Side-chain swaps in a nanobody against a PqqD family protein

The target was a PqqD family protein from Acidobacteriota.

Target sequence: MANDKAHLRTVANEDGAAILDTQQGTISTLNTTGGYVWQALEQGESEEAIVASLVEETGAPREVVAHDVSDFLASLKEHKLLSR

Starting nanobody, numbered sequentially along the chain: QVQLVESGGGLVQAGGSLRLACIASGRTFSIATMAWFRQAPGKEREFVAAIRWKNGRTYYGESVKGRFTISRDNAKNTVYLQMNRLKPEDTAVYFCAADTIELGFIGLPSDYQFWGQGTQVTVSS

In silico complex, binder last:
């Protein structure tokens, strides 16, 4: 799921991310894993690929990771950081 | 800037119940999510439960779903974990954790900035 909103400005590193929404004038901050997933979404990676990468990187149970990714994506949509 | 203190741990027989509390102090207005993790000897920290501060939405690890309940008391800056039908497999040190970033992951220990010292729960068979 790619993020193609030109009004968003991202500053990101391995410790997280901050996203400026220039239309709403708001700043959203993302924790470490949230920032990682946001950057993967900006690069066009699929939800399934992101889950797989996180399982590999963290060793966490796939069920936990998959649920957390799904919930995180829903949160991004609620904050208008992802299109439908 | 946030301090977390757990209480309520102890020894209990299998099938029994315990209620853990985590009291937050300091810059508590910055808390977005509070969670419980547990760590058994020789194992990694395992996600137990979390609650989003703003909307009260709760999340549970699969191994505790239906048996444990996380709740909060906003007036006391306190989060509780009600643990019912305890099993020997629930034996662990239970840690309270807080994340001050509203958008993010809930189930990974690396995404929480503040941690309590832990409280021991021992479930005997």
């Amino acid at each position: 799921m790619a993020n193609d909103k030109a009004h968003l400005r991202t500053v990101a590193n391995e410790d997280g991310a901050a996203i400026l929404d220039t239309q709403q004038g708001t700043i959203s901050t993302l924790n470490t894993t949230g920032g990682y997933v946001w950057q993967a979404l900006e690069q066009g990676e699929s939800e399934e690929a992101i889950v797989a990468s996180l399982v590999e990187e963290t060793g966490a149970p796939r069920e936990v990771v998959a649920h957390d990714v799904s919930d995180f994506l829903a949160s991004l949509k609620e904050h208008k950081l992802l299109s439908r | 800037q946030v301090q977390l203190v757990e209480s309520g741990g102890g020894l209990v027989q299998a099938g029994g119940s315990l209620r853990l509390a985590c009291i937050a102090s300091g810059r508590t207005f910055s808390i977005a999510t509070m969670a419980w993790f547990r760590q058994a000897p020789g194992k990694e920290r395992e996600f137990v439960a979390a609650i989003r501060w703003k909307n009260g939405r709760t999340y549970y690890g699969e191994s505790v779903k239906g048996r444990f309940t996380i709740s909060r008391d906003n007036a006391k800056n306190t989060v509780y974990l009600q643990m019912n039908r305890l099993k020997p497999e629930d034996t662990a040190v239970y840690f309270c954790a807080a994340d001050t970033i509203e958008l993010g992951f809930i189930g990974l220990p690396s995404d929480y900035q503040f941690w309590g010292q832990g409280t021991q729960v021992t479930v005997s068979s």

All structures, and every gain, loss or tie described here, were computed rather than measured.

The first variant changed the nanobody's tryptophan 53 to leucine and aspartate 99 to glutamate. Trp53, in CDR2, had no stable contact, while Asp99, in CDR3, hydrogen-bonded to target Asn31. The variant ranked level with the starting design, which remained the baseline. Glu99 kept the bond, suggesting that either acid could serve.

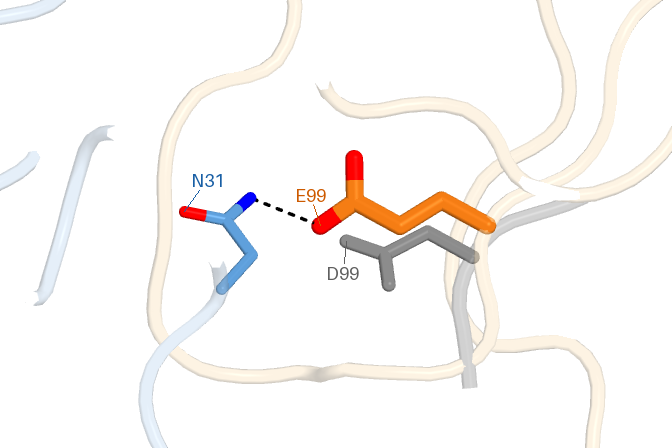
Aspartate 99 to glutamate beside target Asn31, with the old side chain gray, the new one orange and target residues blue. Throughout, dashed lines are the polar contacts of just the one model drawn; only those that persist from model to model count as bonds in the text.

Next, serine 110 went to arginine and aspartate 111 to arginine, both in CDR3. Ser110 had grazed target Thr33, whereas Asp111 lay against Asn31 and hydrogen-bonded to Thr33 and the backbone of Thr32 and Thr33. The pair ranked lower, with no reliable binding geometry. Exposed backbone NH groups at the start of a helix suit a carboxylate, which arginine probably could not replace.

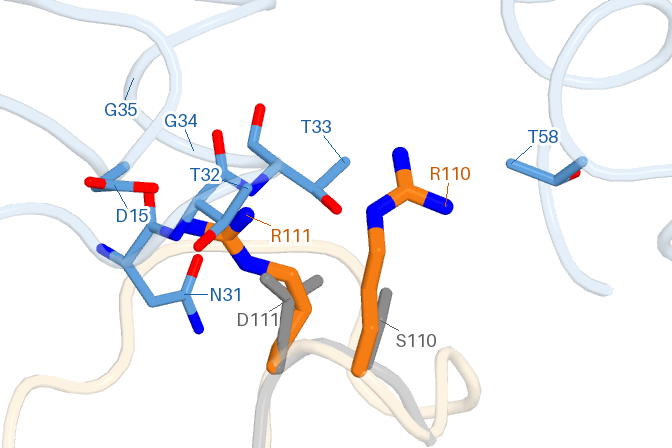
Serine 110 to arginine and aspartate 111 to arginine, overlaid on the earlier pose near target Asn31, Thr32 and Thr33.

Glycine 107 to serine was combined with aspartate 111 to isoleucine. The CDR3 glycine's backbone had bonded to target Asp68, and Asp111 to Thr32 and Thr33. The ranking fell, and the nanobody's placement was uncertain. Isoleucine's side chain cannot hydrogen-bond, although either swap could have been responsible.

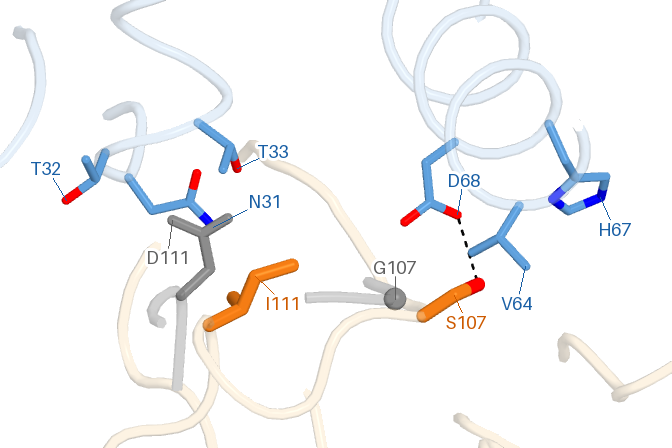
Glycine 107 to serine and aspartate 111 to isoleucine near target Thr32, Thr33 and Asp68.

The same contacts were at stake in glycine 107 to asparagine with aspartate 111 to tryptophan. This variant also ranked lower and could not be placed dependably. Loss of the carboxylate was a plausible shared cause, as was loss of glycine's flexibility.

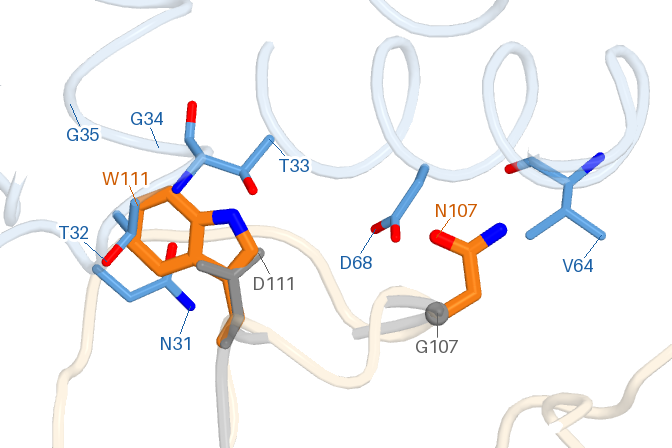
Glycine 107 to asparagine and aspartate 111 to tryptophan, overlaid on the earlier pose near target Thr33 and Asp68.

Another CDR3 variant took leucine 103 to valine and phenylalanine 105 to glutamine. Leu103 had touched target Leu30 and His79 and paired its backbone with Asn31. Phe105 bonded to Asn31 through its backbone and filled a pocket lined by target Thr33, Gly34, Val37, Leu54, Asp68, Val69 and Phe72. The result ranked below the baseline, with its orientation unresolved. A polar amide probably suited that largely hydrophobic pocket poorly.

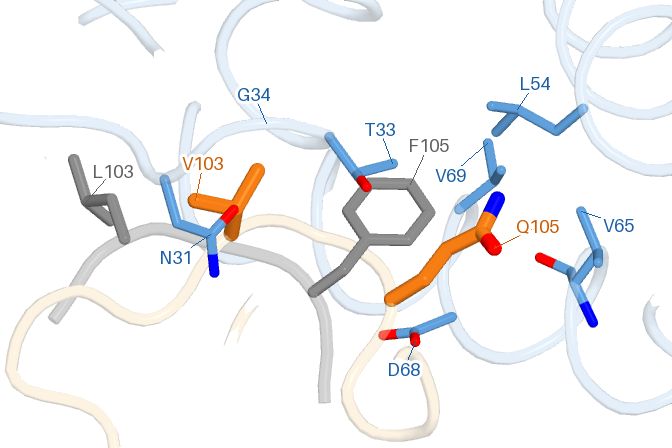
Leucine 103 to valine and phenylalanine 105 to glutamine, overlaid on the earlier pose near target Asn31, Leu54 and Val69.

Phenylalanine 105 to histidine and serine 110 to tyrosine replaced the pocket residue and a marginal neighbor of target Thr33. A lower ranking followed, without a trustworthy pose. Histidine may have been too polar despite its ring, but tyrosine's share was unknown.

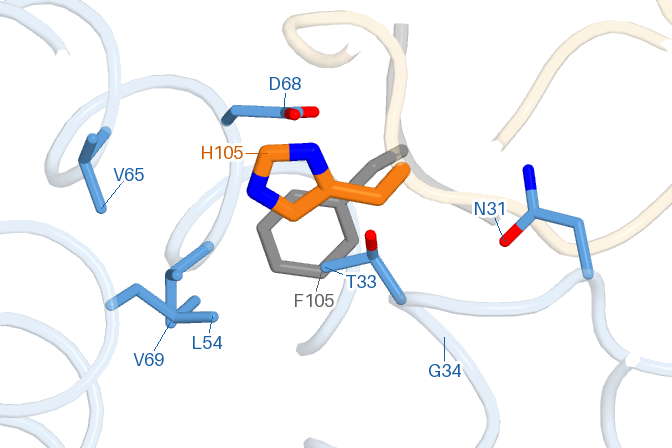
Phenylalanine 105 to histidine near target Thr33, Leu54 and Val69.

Leucine 103 to phenylalanine came with isoleucine 106 to lysine. Leu103 had rested against target Leu30 and His79, and the Ile106 backbone had bonded to Asp68. The combination ranked lower. No dependable complex emerged to show whether the added bulk or the charge was at fault.

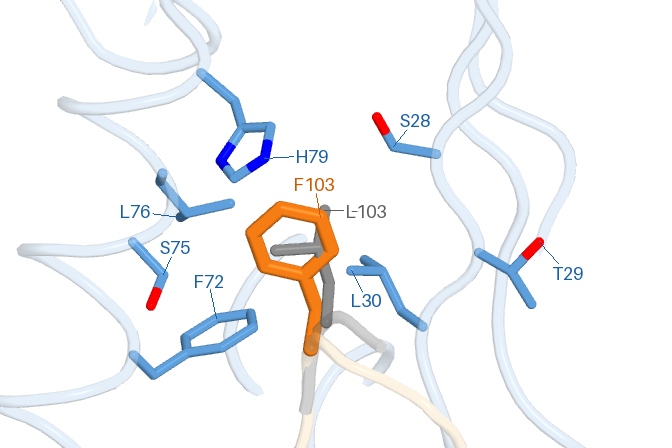
Leucine 103 to phenylalanine near target Leu30, Phe72 and His79.

Phenylalanine 105 to serine, made alone, replaced the ring in the pocket between the target's helices. It ranked lower and left the pose in doubt. This swap isolated the position, where a small polar side chain presumably left the hydrophobic cavity unfilled.

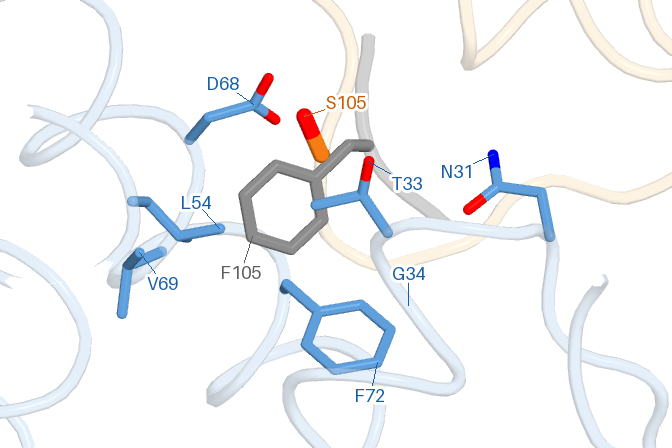
Phenylalanine 105 to serine, overlaid on the earlier pose near target Leu54, Val69 and Phe72.

Isoleucine 101 to alanine shortened a CDR3 side chain that had touched target Thr29, Leu30 and Asn31. The variant ranked far higher and became the baseline. Ala101 still met Leu30 and Asn31, and the backbone of binder Glu102 now hydrogen-bonded to Thr29. Removing bulk apparently let the loop pair with the target's strand. That seemed to outweigh losses that included binder Arg52's salt bridge to target Asp71 and Ile106's bond to Asp68.

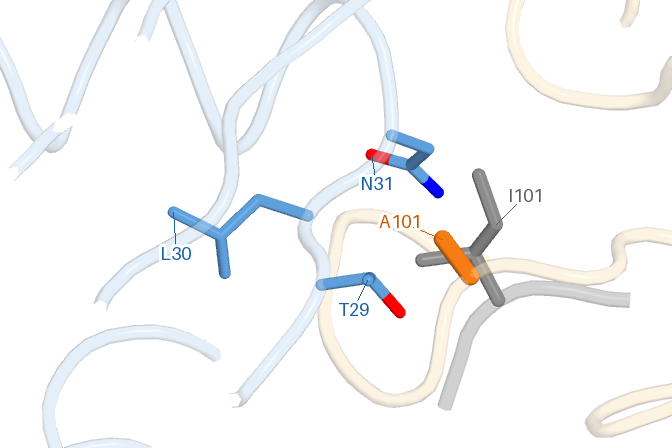
Isoleucine 101 to alanine beside target Thr29, Leu30 and Asn31.

On this background, glycine 104 went to asparagine and leucine 108 to arginine, both in CDR3. Gly104 had brushed target Asn31, Gly34 and Phe72, and Leu108 had leaned on Thr33. The ranking dropped sharply. Asn104 touched Asn31, and Arg108 bonded to Thr33 and formed a salt bridge with Glu57, but binder Asp111 lost its bond to the Thr32 backbone. The new contacts may have come at the cost of the loop's fit.

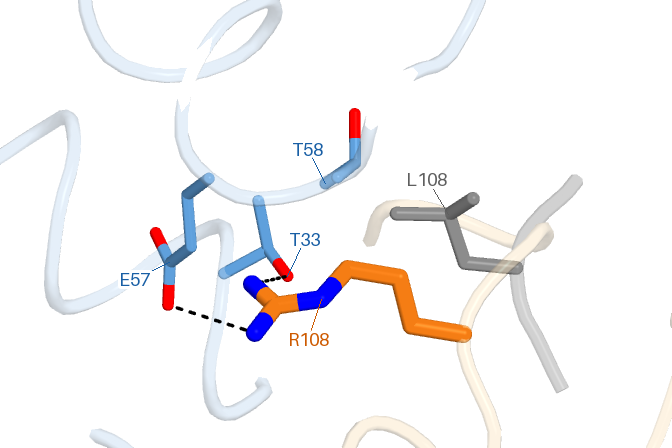
Leucine 108 to arginine near target Thr33, Glu57 and Thr58.

Phenylalanine 105 to leucine and aspartate 111 to tryptophan altered both the pocket residue and the acid bonded to target Thr32 and Thr33. This variant ranked far lower. Leu105 did not reach Val37 or Leu54, and Trp111 lay against Thr33 without hydrogen bonds. Both losses probably mattered.

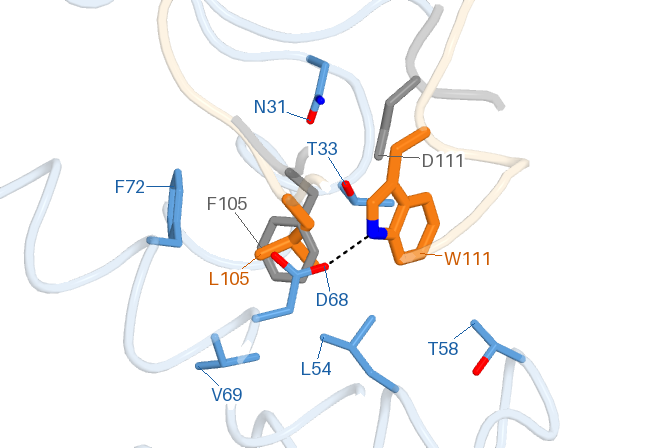
Phenylalanine 105 to leucine and aspartate 111 to tryptophan near target Thr33, Leu54 and Phe72.

Phenylalanine 105 to isoleucine was paired with leucine 108 to valine, changing the pocket residue and a contact with target Thr33. The pair ranked higher and was carried forward. Ile105 retained Val37 but lost Leu54, and Val108 only skimmed Thr33 and Thr58. Hydrogen bonds appeared from binder Tyr59, Glu102 and Ile106 to target Asp71, His79 and Asp68, respectively. The loop may have settled more comfortably, though neither swap could be credited alone.

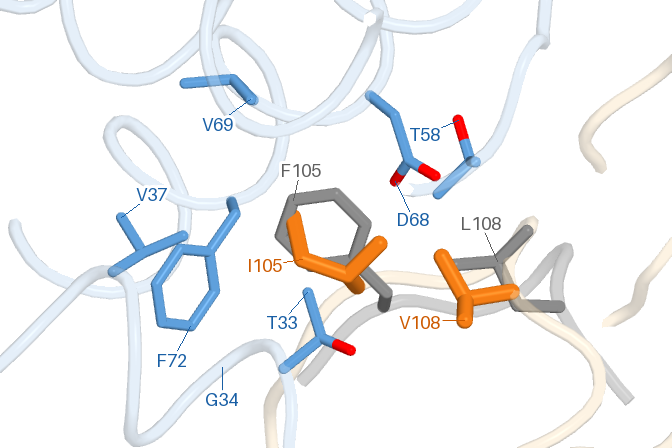
Phenylalanine 105 to isoleucine and leucine 108 to valine near target Thr33, Val37 and Thr58.

The next variant changed tryptophan 53 to leucine and isoleucine 105 to phenylalanine. Trp53 had made no lasting contact, and Ile105 had occupied the pocket short of target Leu54. The ranking rose, giving a new baseline. Phe105 reached Gly34 and Leu54, although binder Tyr59 and Ile106 lost their hydrogen bonds. Fuller packing was the likelier cause, since Leu53 stayed off the target and had been part of an earlier tie.

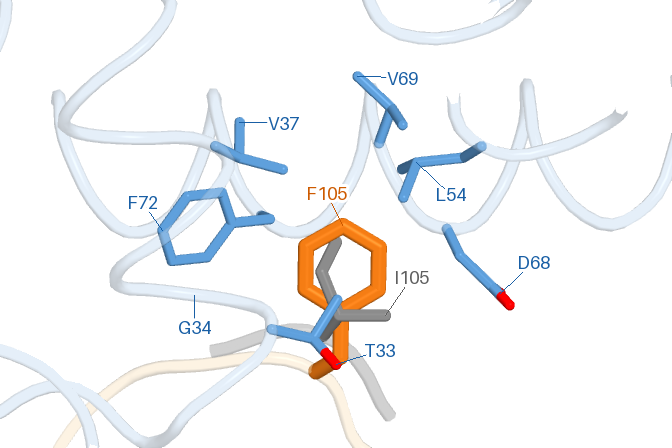
Isoleucine 105 to phenylalanine among target Gly34, Val37, Leu54 and Phe72.

Phenylalanine 29 to serine, in CDR1, accompanied valine 108 to leucine. Phe29 had no regular target contact, and Val108 only grazed target Thr33. The variant ranked far below the baseline. Leu108 pressed against Thr33 and Thr58, while binder Phe105 lost touch with Gly34. Leucine may have shifted the loop, and removing Phe29 may have destabilized CDR1.

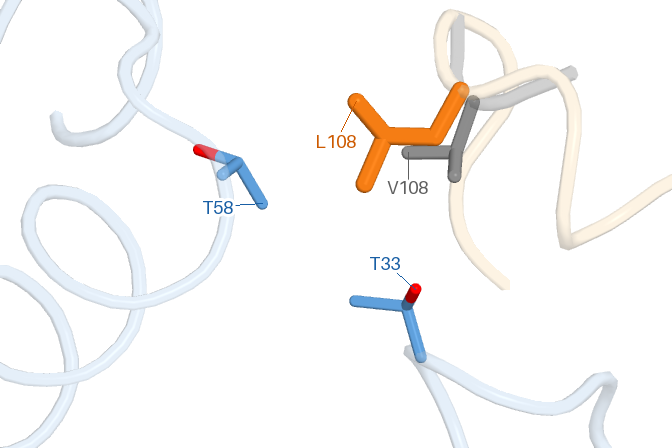
Valine 108 to leucine beside target Thr33 and Thr58.

Valine 108 to leucine was then tried with the nanobody's own threonine 33 to valine, at a CDR1 position without persistent contacts. Val108 had lain just within reach of target Thr33. This combination ranked lower. Leu108 made fuller contact with that target residue, so the contacts did not explain the decline.

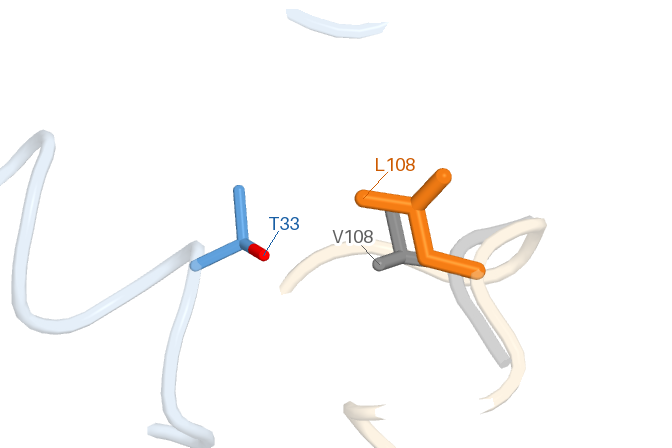
Valine 108 to leucine beside target Thr33.

Binder threonine 33 to valine and lysine 54 to serine, in CDR1 and CDR2, replaced residues that did not consistently touch the target. The ranking was essentially unchanged, and the baseline stood. Neither new residue engaged the target. Valine's apparent harmlessness pointed to Leu108 as the likelier liability in the preceding variant.

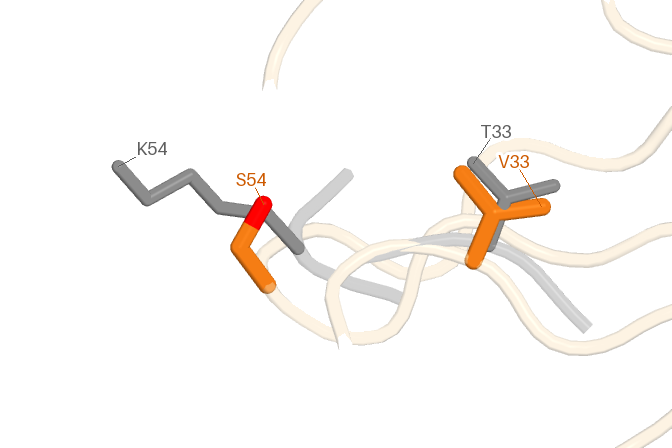
Binder threonine 33 to valine and lysine 54 to serine, with no target residue close enough to draw.

Threonine 100 to serine was combined with phenylalanine 105 to isoleucine. Thr100, in CDR3, had brushed target Thr29, and Phe105 had filled the pocket. The variant ranked lower. Ser100 remained marginal, Ile105 lost Gly34 and Leu54, and binder Asp99 lost its bond to Asn31. Backbone bonds regained with Asp68 did not appear to compensate. This hinted that isoleucine's earlier gain owed more to Val108.

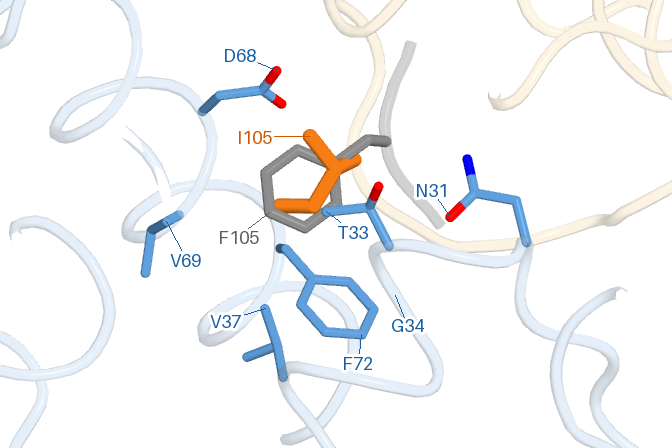
Phenylalanine 105 to isoleucine near target Gly34, Val37 and Phe72.

Glycine 107 to tyrosine added a ring where this baseline had no firm target contact. The swap ranked lower. Tyr107 rested against target Asp68, but perhaps restricted a turn that favored glycine.

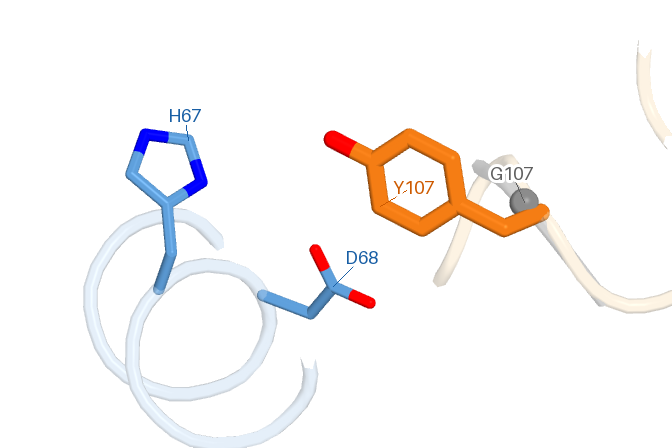
Glycine 107 to tyrosine near target His67 and Asp68.

The best design carried tryptophan 53 to leucine, isoleucine 101 to alanine and leucine 108 to valine. It ranked far higher than the start, with a confidently predicted interface.

Final sequence: QVQLVESGGGLVQAGGSLRLACIASGRTFSIATMAWFRQAPGKEREFVAAIRLKNGRTYYGESVKGRFTISRDNAKNTVYLQMNRLKPEDTAVYFCAADTAELGFIGVPSDYQFWGQGTQVTVSS

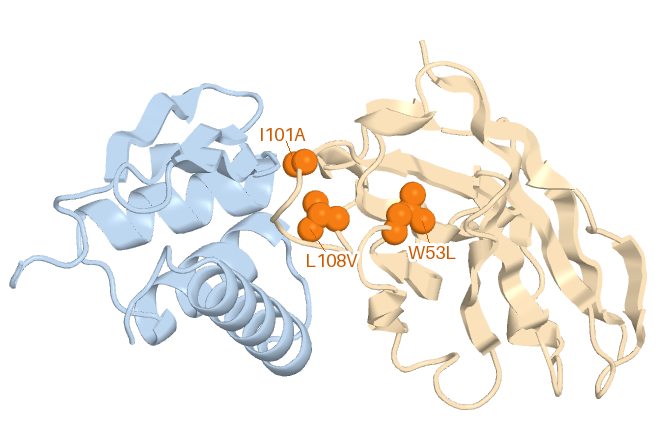
The final complex, with the target pale blue, the binder pale orange and side chains that differ from the start as orange spheres.

The predictions favored an interface carried mainly by CDR3. Binder position 105 needed a large hydrophobic side chain, preferably phenylalanine, to fill the pocket around target Val37, Leu54, Val69 and Phe72. A small alanine at 101 appeared to let the backbone of Glu102 and Leu103 pair with target Thr29 and Asn31, with Leu103 covering Leu30 and His79. Acidic side chains suited positions 99 and 111, bonding to target Asn31 and Thr33, and Arg57 in CDR2 supplied a salt bridge to Asp71. Glycine was preferred at 107, and probably the compact valine at 108. The predictions argued against polar residues at 105, bulk at 101, 107 or 108, and replacing Asp111, although that residue was never swapped alone.